The target is the plasmid-encoded bacterial toxin Txe.

Target sequence: MIEIFWGDYFKKRYKKWFQKNQNLANIFEMRVTEFSTNPFNPVLKTHSLSGRLSGCWAFRINYKFRIIFRFLDENKTKVQLIDIGSHGEVY

Starting minibinder sequence: SVKKLAREALSLFFKLIGYGGNEDNKPYFVYYYYKQVKKGKNSKKFEKKLKKMIKKLKKALKKAKKKAKKKKK

A model of the two together, with the target as the first chain:
Amino acid sequence: MIEIFWGDYFKKRYKKWFQKNQNLANIFEMRVTEFSTNPFNPVLKTHSLSGRLSGCWAFRINYKFRIIFRFLDENKTKVQLIDIGSHGEVY
Amino acid sequence: SVKKLAREALSLFFKLIGYGGNEDNKPYFVYYYYKQVKKGKNSKKFEKKLKKMIKKLKKALKKAKKKAKKKKK
Repeated sequence: MIEIFWGDYFKKRYKKWFQKNQNLANIFEMRVTEFSTNPFNPVLKTHSLSGRLSGCWAFRINYKFRIIFRFLDENKTKVQLIDIGSHGEVY
Repeated sequence: SVKKLAREALSLFFKLIGYGGNEDNKPYFVYYYYKQVKKGKNSKKFEKKLKKMIKKLKKALKKAKKKAKKKKK
């Protein structure tokens, strides 16, 4: 089980994303629940990032949208959510 | 069941945050739900607690939805 931390920046990004994507609220809830249970569940397509986002990871909400996050500990039990959006919005 | 109630509470929590609602003590709710289910704790006390939480979250969500609509306009 993963502890998930929401920073002020992510809350702002989520609020903006939610306002434009209310029809995806149920999918978002399902994916975050799956992530908290097993962050490497294959349905999430969780992967590490490179370049300017080196040290960060992403998992997918659906074909278009993903969440950017970072592990806070060596044992990968704590996560900070960083950003949410489409490929062009978050990379 | 306790699982269904916890899922409903979590859903309301995420919607509340999406509308800009206040959730000072709610971030740990995700871990509270999964921790209790994993432990197999007796559900009757948890059901009562979750039903009260759901009632509060529904009320807060209604207020947050109204505020978000007016603030956007």

All structures and binding outcomes here come from computed predictions of the interface, not from measurement.

## Trial 1: Positions 17, 19 and 34

With Ile17→Trp + Tyr19→Val + Tyr34→Pro in the binder, predicted affinity decreases, and the starting design remains the incumbent, or running best. In that design, Ile17 rests against target Trp6 and Tyr14, Tyr19 against target Phe18 and Gln22, and Tyr34 against target Met1. The variant cannot be placed reliably. A bulky tryptophan, a shortened side chain and a proline inside helix 2 could each be responsible.

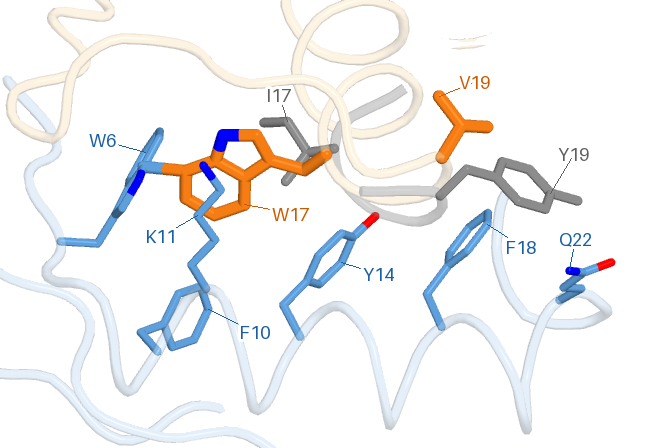
Ile17→Trp and Tyr19→Val near target Trp6, Tyr14, Phe18 and Gln22, with old side chains gray, new ones orange and target residues blue. Only one of the repeated predictions is pictured each time, with dashes for its possible hydrogen bonds; the discussion ignores those that don't recur across predictions.

## Trial 2: Position 31

Tyr31→Phe leaves predicted affinity about the same, and the incumbent stays. Both rings reach target Met1 and Ile4 from helix 2, and phenylalanine also meets target Ser36. The tyrosine hydroxyl appears dispensable, although removing it brings no clear benefit here.

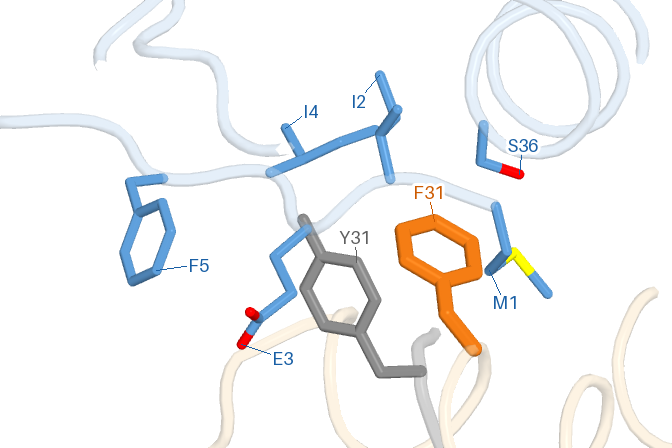
Tyr31→Phe beside target Met1, Ile4 and Ser36.

## Trial 3: Position 15

Lys15→Phe has little effect on predicted affinity and is not kept. The helix 1 lysine only grazes target Phe18, Asn26 and Glu29, whereas phenylalanine settles against target Phe18 and Ala25. Binder Tyr31 meanwhile loses target Ile4, which may offset the new hydrophobic contact.

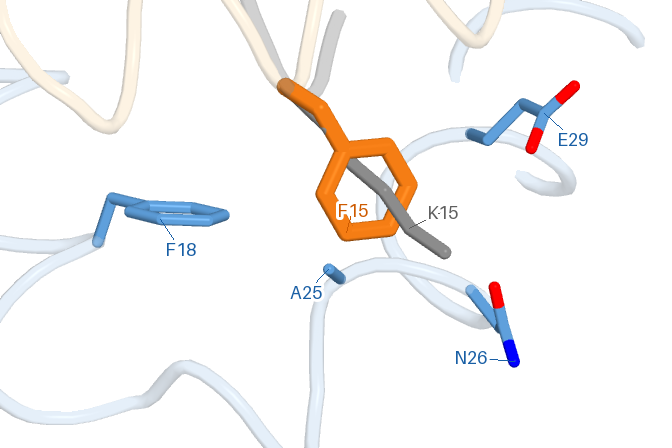
Lys15→Phe with target Phe18, Ala25, Asn26 and Glu29.

## Trial 4: Positions 18, 19, 20 and 34

Gly18→Val + Tyr19→Val + Gly20→Glu + Tyr34→Val decreases predicted affinity and is discarded. In the incumbent, Gly18 in helix 1 skims target Tyr14, Lys15 and Phe18, and Gly20 in the following loop brushes target Lys15. No dependable complex emerges for the variant. Replacing the glycines may crowd this close approach, while both tyrosine swaps remove rings that touch the target.

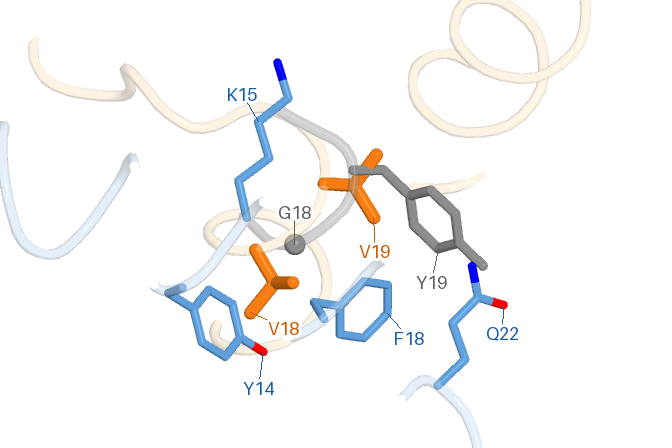
Gly18→Val and Tyr19→Val, overlaid on the earlier design's pose, near target Tyr14, Lys15, Phe18 and Gln22.

## Trial 5: Position 19

After Tyr19→Leu alone, predicted affinity decreases, so tyrosine stays. From helix 1, it lies against target Phe18 and Gln22 and forms a hydrogen bond with the latter. The leucine variant has no well-defined binding position. Hydrophobicity alone seems insufficient here, though the trial does not separate the value of the ring from that of the hydrogen bond.

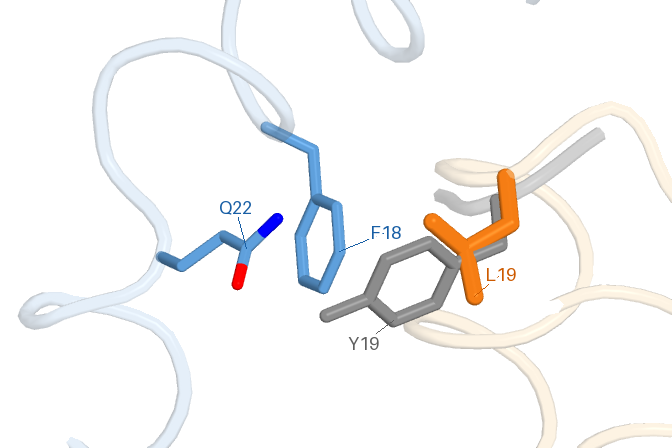
Tyr19→Leu next to target Phe18 and Gln22.

## Trial 6: Positions 14, 17, 23 and 34

The combination Phe14→Met + Ile17→Gln + Glu23→Arg + Tyr34→Gly decreases predicted affinity and is dropped. The incumbent's Phe14 sits among target Trp6, Phe28 and Val32, and its loop residue Glu23 forms a salt bridge with target Lys11. The variant's placement is uncertain. Reduced hydrophobic contact, a positive charge facing that lysine and a helix-loosening glycine are all plausible causes.

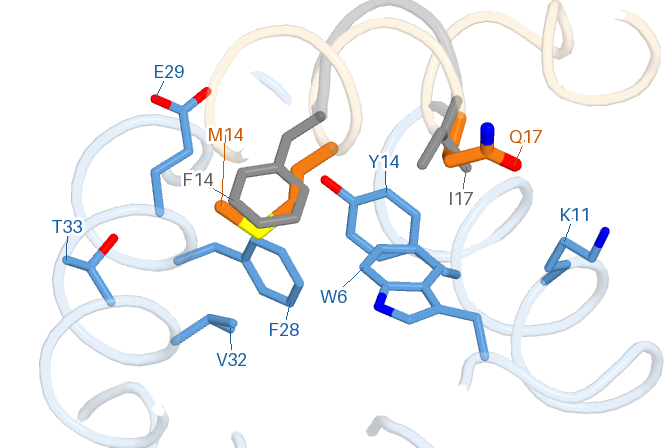
Phe14→Met and Ile17→Gln among target Trp6, Tyr14, Phe28 and Val32.

## Trial 7: Positions 15, 23, 35 and 38

With Lys15→Arg + Glu23→Asp + Lys35→Arg + Lys38→Met, predicted affinity increases, and all four swaps enter the incumbent. Where lysine makes only glancing contact, binder Arg15 forms a hydrogen bond with target Asn26 and a salt bridge with target Glu29. Asp23 preserves the salt bridge to target Lys11.

In helix 2, neither original lysine engages the target steadily. Arg35 now reaches target Met1, while Met38 has no lasting contact in this model. Arginine's reach and broad, charged end group may explain the gain, but no single swap can be credited.

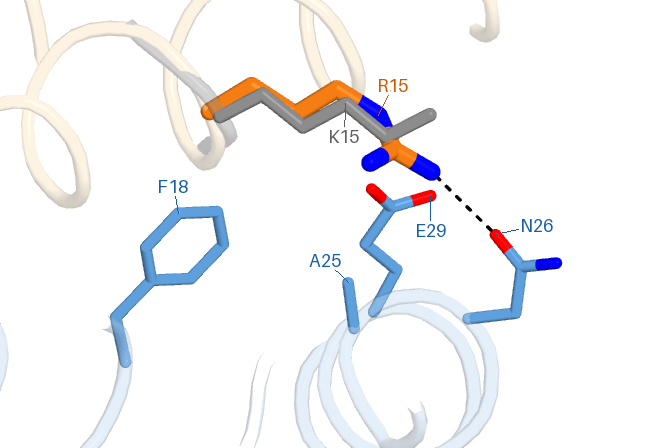
Lys15→Arg with target Phe18, Ala25, Asn26 and Glu29.

## Trial 8: Position 27

Pro27→Leu increases predicted affinity and is carried forward. Proline at this helix 2 position has no stable partner on the target, whereas leucine leans against target Trp6. The swap probably extends the hydrophobic patch that binder Phe14 and Ile17 form around that tryptophan. Removing proline's backbone constraint could also contribute.

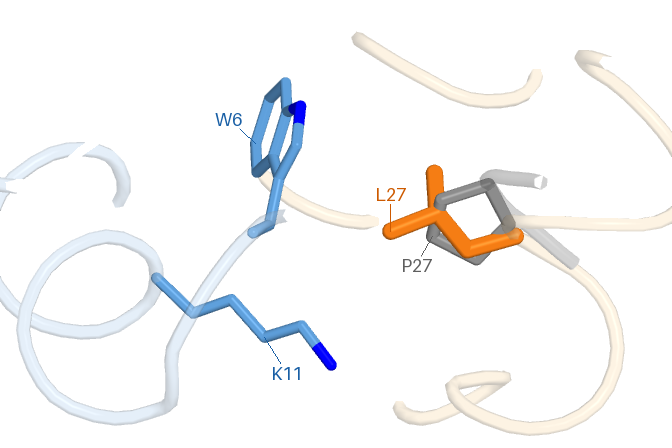
Pro27→Leu near target Trp6 and Lys11.

## Trial 9: Position 18

For Gly18→Ala, predicted affinity decreases, and glycine is retained. Alanine turns light contact with target Tyr14 and Phe18 into firmer packing, but binder Tyr19 no longer rests against target Gln22. Even a methyl group may be enough to disturb how helix 1 sits, so added contact need not mean a better fit.

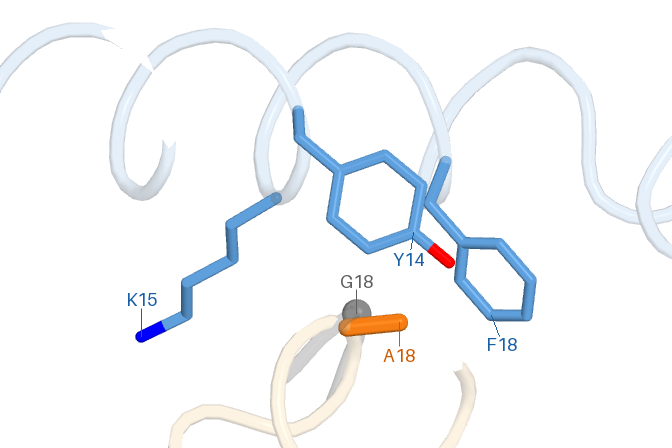
Gly18→Ala facing target Tyr14, Lys15 and Phe18.

## Trial 10: Position 14

The single swap Phe14→Ile decreases predicted affinity and is not adopted. Isoleucine keeps the backbone hydrogen bond to target Tyr14 and the contacts with target Phe28 and Glu29, but loses target Trp6 and Val32. The shorter, branched side chain apparently cannot span the hydrophobic surface that the ring covers.

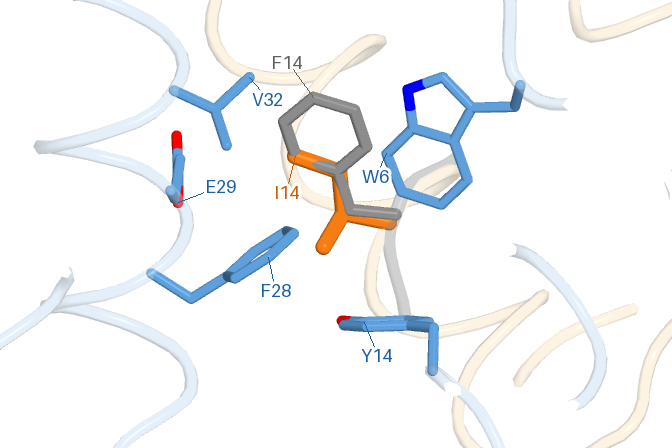
Phe14→Ile among target Trp6, Tyr14, Phe28, Glu29 and Val32.

## Trial 11: Positions 15, 18, 31 and 38

Under Arg15→Tyr + Gly18→Ile + Tyr31→Phe + Met38→Trp, predicted affinity decreases, and the incumbent stands. Tyr15 trades arginine's polar bonds for contact with target Phe18, and Ile18 presses against target Tyr14 and Phe18. Phe31 keeps target Ile4 and adds Val32, Thr33 and Ser36. Trp38 loses the contact with target Met1 that Met38 makes in the current incumbent.

The binder also shifts. Its Arg7 gains a salt bridge to target Glu29 and its Leu27 reaches target Ile4, but Phe14 loses its backbone hydrogen bond and Tyr19 leaves target Phe18 and Gln22. Bulk at position 18 may displace helix 1, although the other swaps could share the blame.

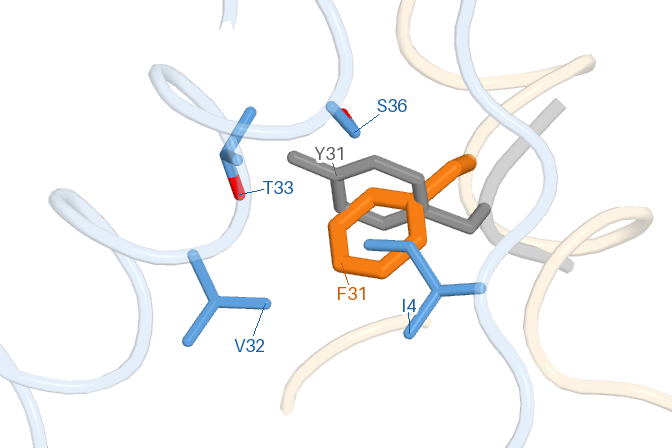
Tyr31→Phe, with the old binder overlaid on the new pose, near target Ile4, Val32, Thr33 and Ser36.

## Trial 12: Positions 11, 14, 27 and 71

Ser11→Ala + Phe14→Asn + Leu27→Tyr + Lys71→Arg decreases predicted affinity sharply and is rejected. No reliable complex is modelled. Alanine lacks the hydroxyl of Ser11, which hydrogen-bonds to target Glu29, and asparagine replaces the central Phe14 ring with a small polar group. Tyrosine enlarges the side chain beside target Trp6, while Lys71 in helix 3 has no steady contact to lose. Given trial 10, position 14 is a likely contributor.

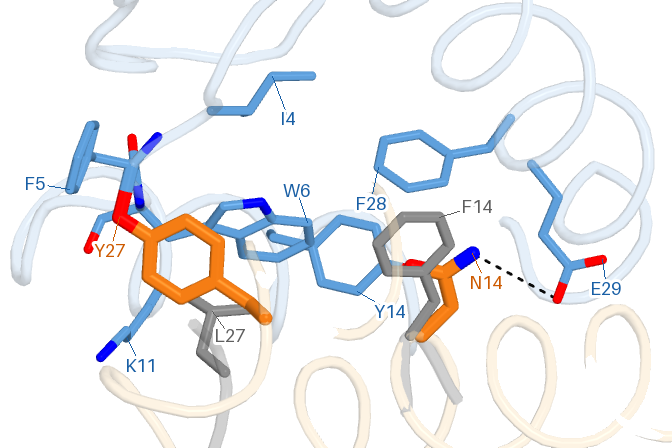
Phe14→Asn and Leu27→Tyr near target Ile4, Trp6, Tyr14 and Phe28.

## Trial 13: Positions 24, 27, 28 and 34

With Asp24→Asn + Leu27→Asp + Tyr28→His + Tyr34→Asp, predicted affinity decreases, and none is kept. Position 24 stays off the target, Asp27 loses target Trp6, and His28 gives up a faint contact with target Glu3. Asp34 still touches target Met1. Elsewhere, binder Phe13 picks up target Trp6, while Tyr19 loses target Gln22. A cost for replacing the hydrophobic Leu27 would agree with trial 8, but is not isolated here.

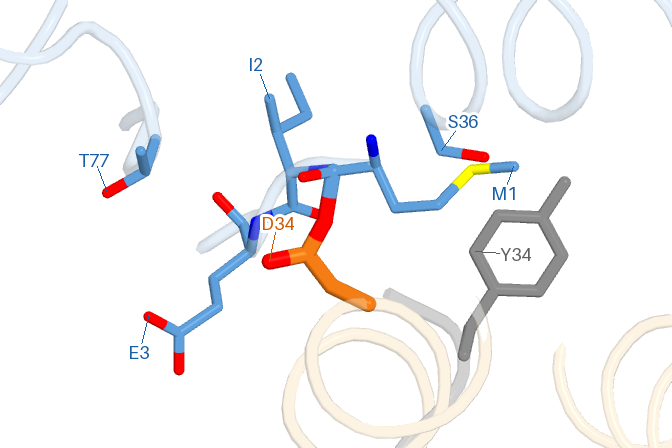
Tyr34→Asp, with the old binder overlaid on the new pose, beside target Met1, Glu3 and Ser36.

## Trial 14: Positions 13, 31 and 46

Phe13→Ser + Tyr31→Phe + Phe46→Val produces a large increase in predicted affinity and becomes the incumbent. Phe31 retains target Ile4 and adds Val32, a nonpolar pair suited to a ring without a hydroxyl. Binder Tyr28 gains a hydrogen bond to target Glu3 and contact with target Phe5.

Positions 13 in helix 1 and 46 in helix 3 make no sustained target contact before or after. Since Tyr31→Phe alone is neutral in trial 2, the gain may depend on these smaller side chains letting the helices settle differently, or on the swaps adopted in between. The contacts do not resolve this.

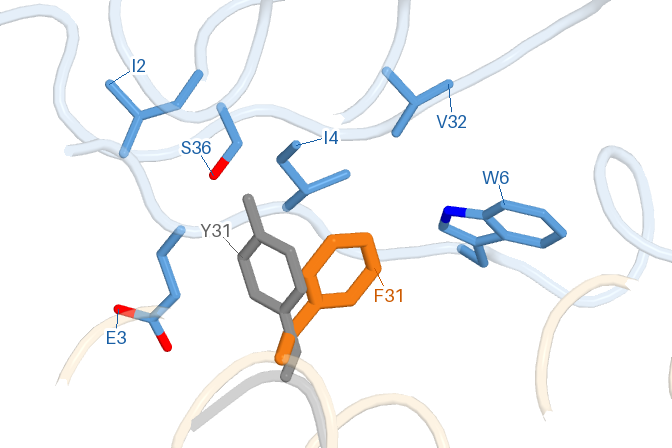
Tyr31→Phe near target Glu3, Ile4, Trp6 and Val32.

## Trial 15: Positions 18, 34 and 36

Following Gly18→Ala + Tyr34→Phe + Gln36→Leu, predicted affinity decreases, leaving the incumbent in place. Phe34 keeps tyrosine's contacts with target Met1 and Thr33, binder position 36 remains unengaged, and Phe31 gains target Ser36. Ala18 again bears on target Tyr14 and Phe18 while Tyr19 loses target Gln22. This repeat of trial 9 makes alanine the leading suspect.

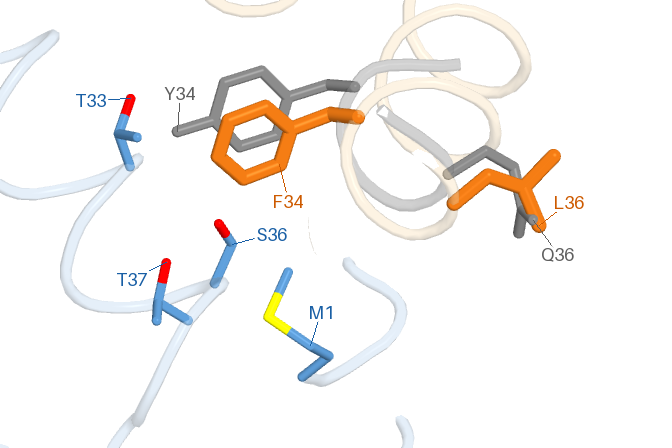
Tyr34→Phe and Gln36→Leu with target Met1, Thr33, Ser36 and Thr37.

## Trial 16: Positions 18, 25 and 60

Gly18→Ala + Asn25→Glu + Ala60→Lys decreases predicted affinity and is set aside. Neither loop position 25 nor helix 3 position 60 engages the target in either design, and Ala18 once more meets target Tyr14 and Phe18. Binder Asn22 gains a hydrogen bond to target Lys11, but Phe14 loses target Phe28, Tyr19 loses target Gln22, and Tyr28 loses its hydrogen bond to target Glu3. Crowding at position 18 again offers a consistent explanation.

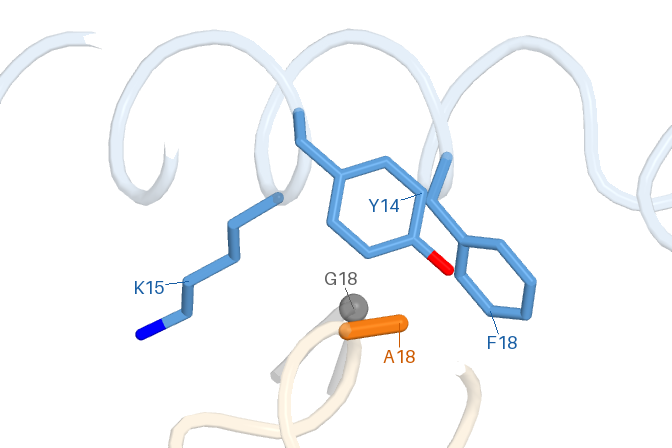
Gly18→Ala beside target Tyr14, Lys15 and Phe18.

## The final design

The best design overall is that of trial 14, with predicted affinity far above the start. It carries Phe13→Ser + Lys15→Arg + Glu23→Asp + Pro27→Leu + Tyr31→Phe + Lys35→Arg + Lys38→Met + Phe46→Val.

Final sequence: SVKKLAREALSLSFRLIGYGGNDDNKLYFVFYYYRQVMKGKNSKKVEKKLKKMIKKLKKALKKAKKKAKKKKK

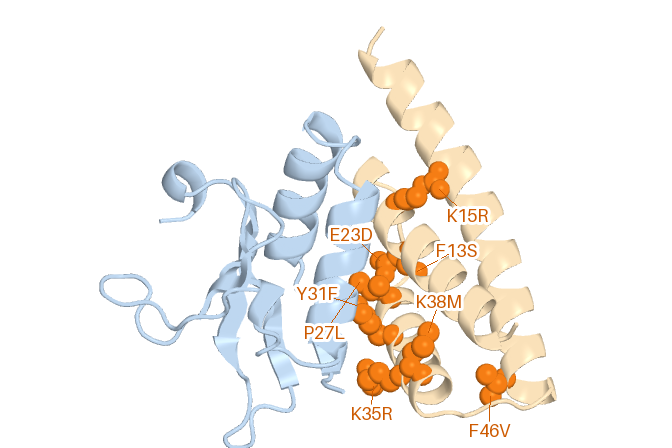
The final complex, with the target pale blue, the binder pale orange and side chains that differ from the start as orange spheres.

## What Txe wants from a binder

The predictions favor a hydrophobic centre around target Trp6, supplied by binder Phe14, Ile17 and Leu27, with the Phe14 ring also reaching target Phe28 and Val32. They favor glycine at position 18 and tyrosine at 19, against target Phe18 and Gln22. In helix 2, the aromatic Tyr28, Phe31 and Tyr34, together with the long Arg35 and Met38, cover the target's N-terminal segment. Smaller residues at 13 and 46 accompany the largest gain, without being tested separately.

Polar contacts border this surface: binder Ser11 with target Glu29, Asp23 with target Lys11, and Tyr28 with target Glu3. Binder Arg15 lies against target Phe18 in the final model, so its earlier polar bonds may not be essential.

The predictions most directly disfavor even a small side chain at binder position 18, and branched aliphatic replacements for the rings at 14 and 19. Acidic residues at 27, charge reversal at 23 and replacements for Tyr34 also merit caution, although they appear only in combinations.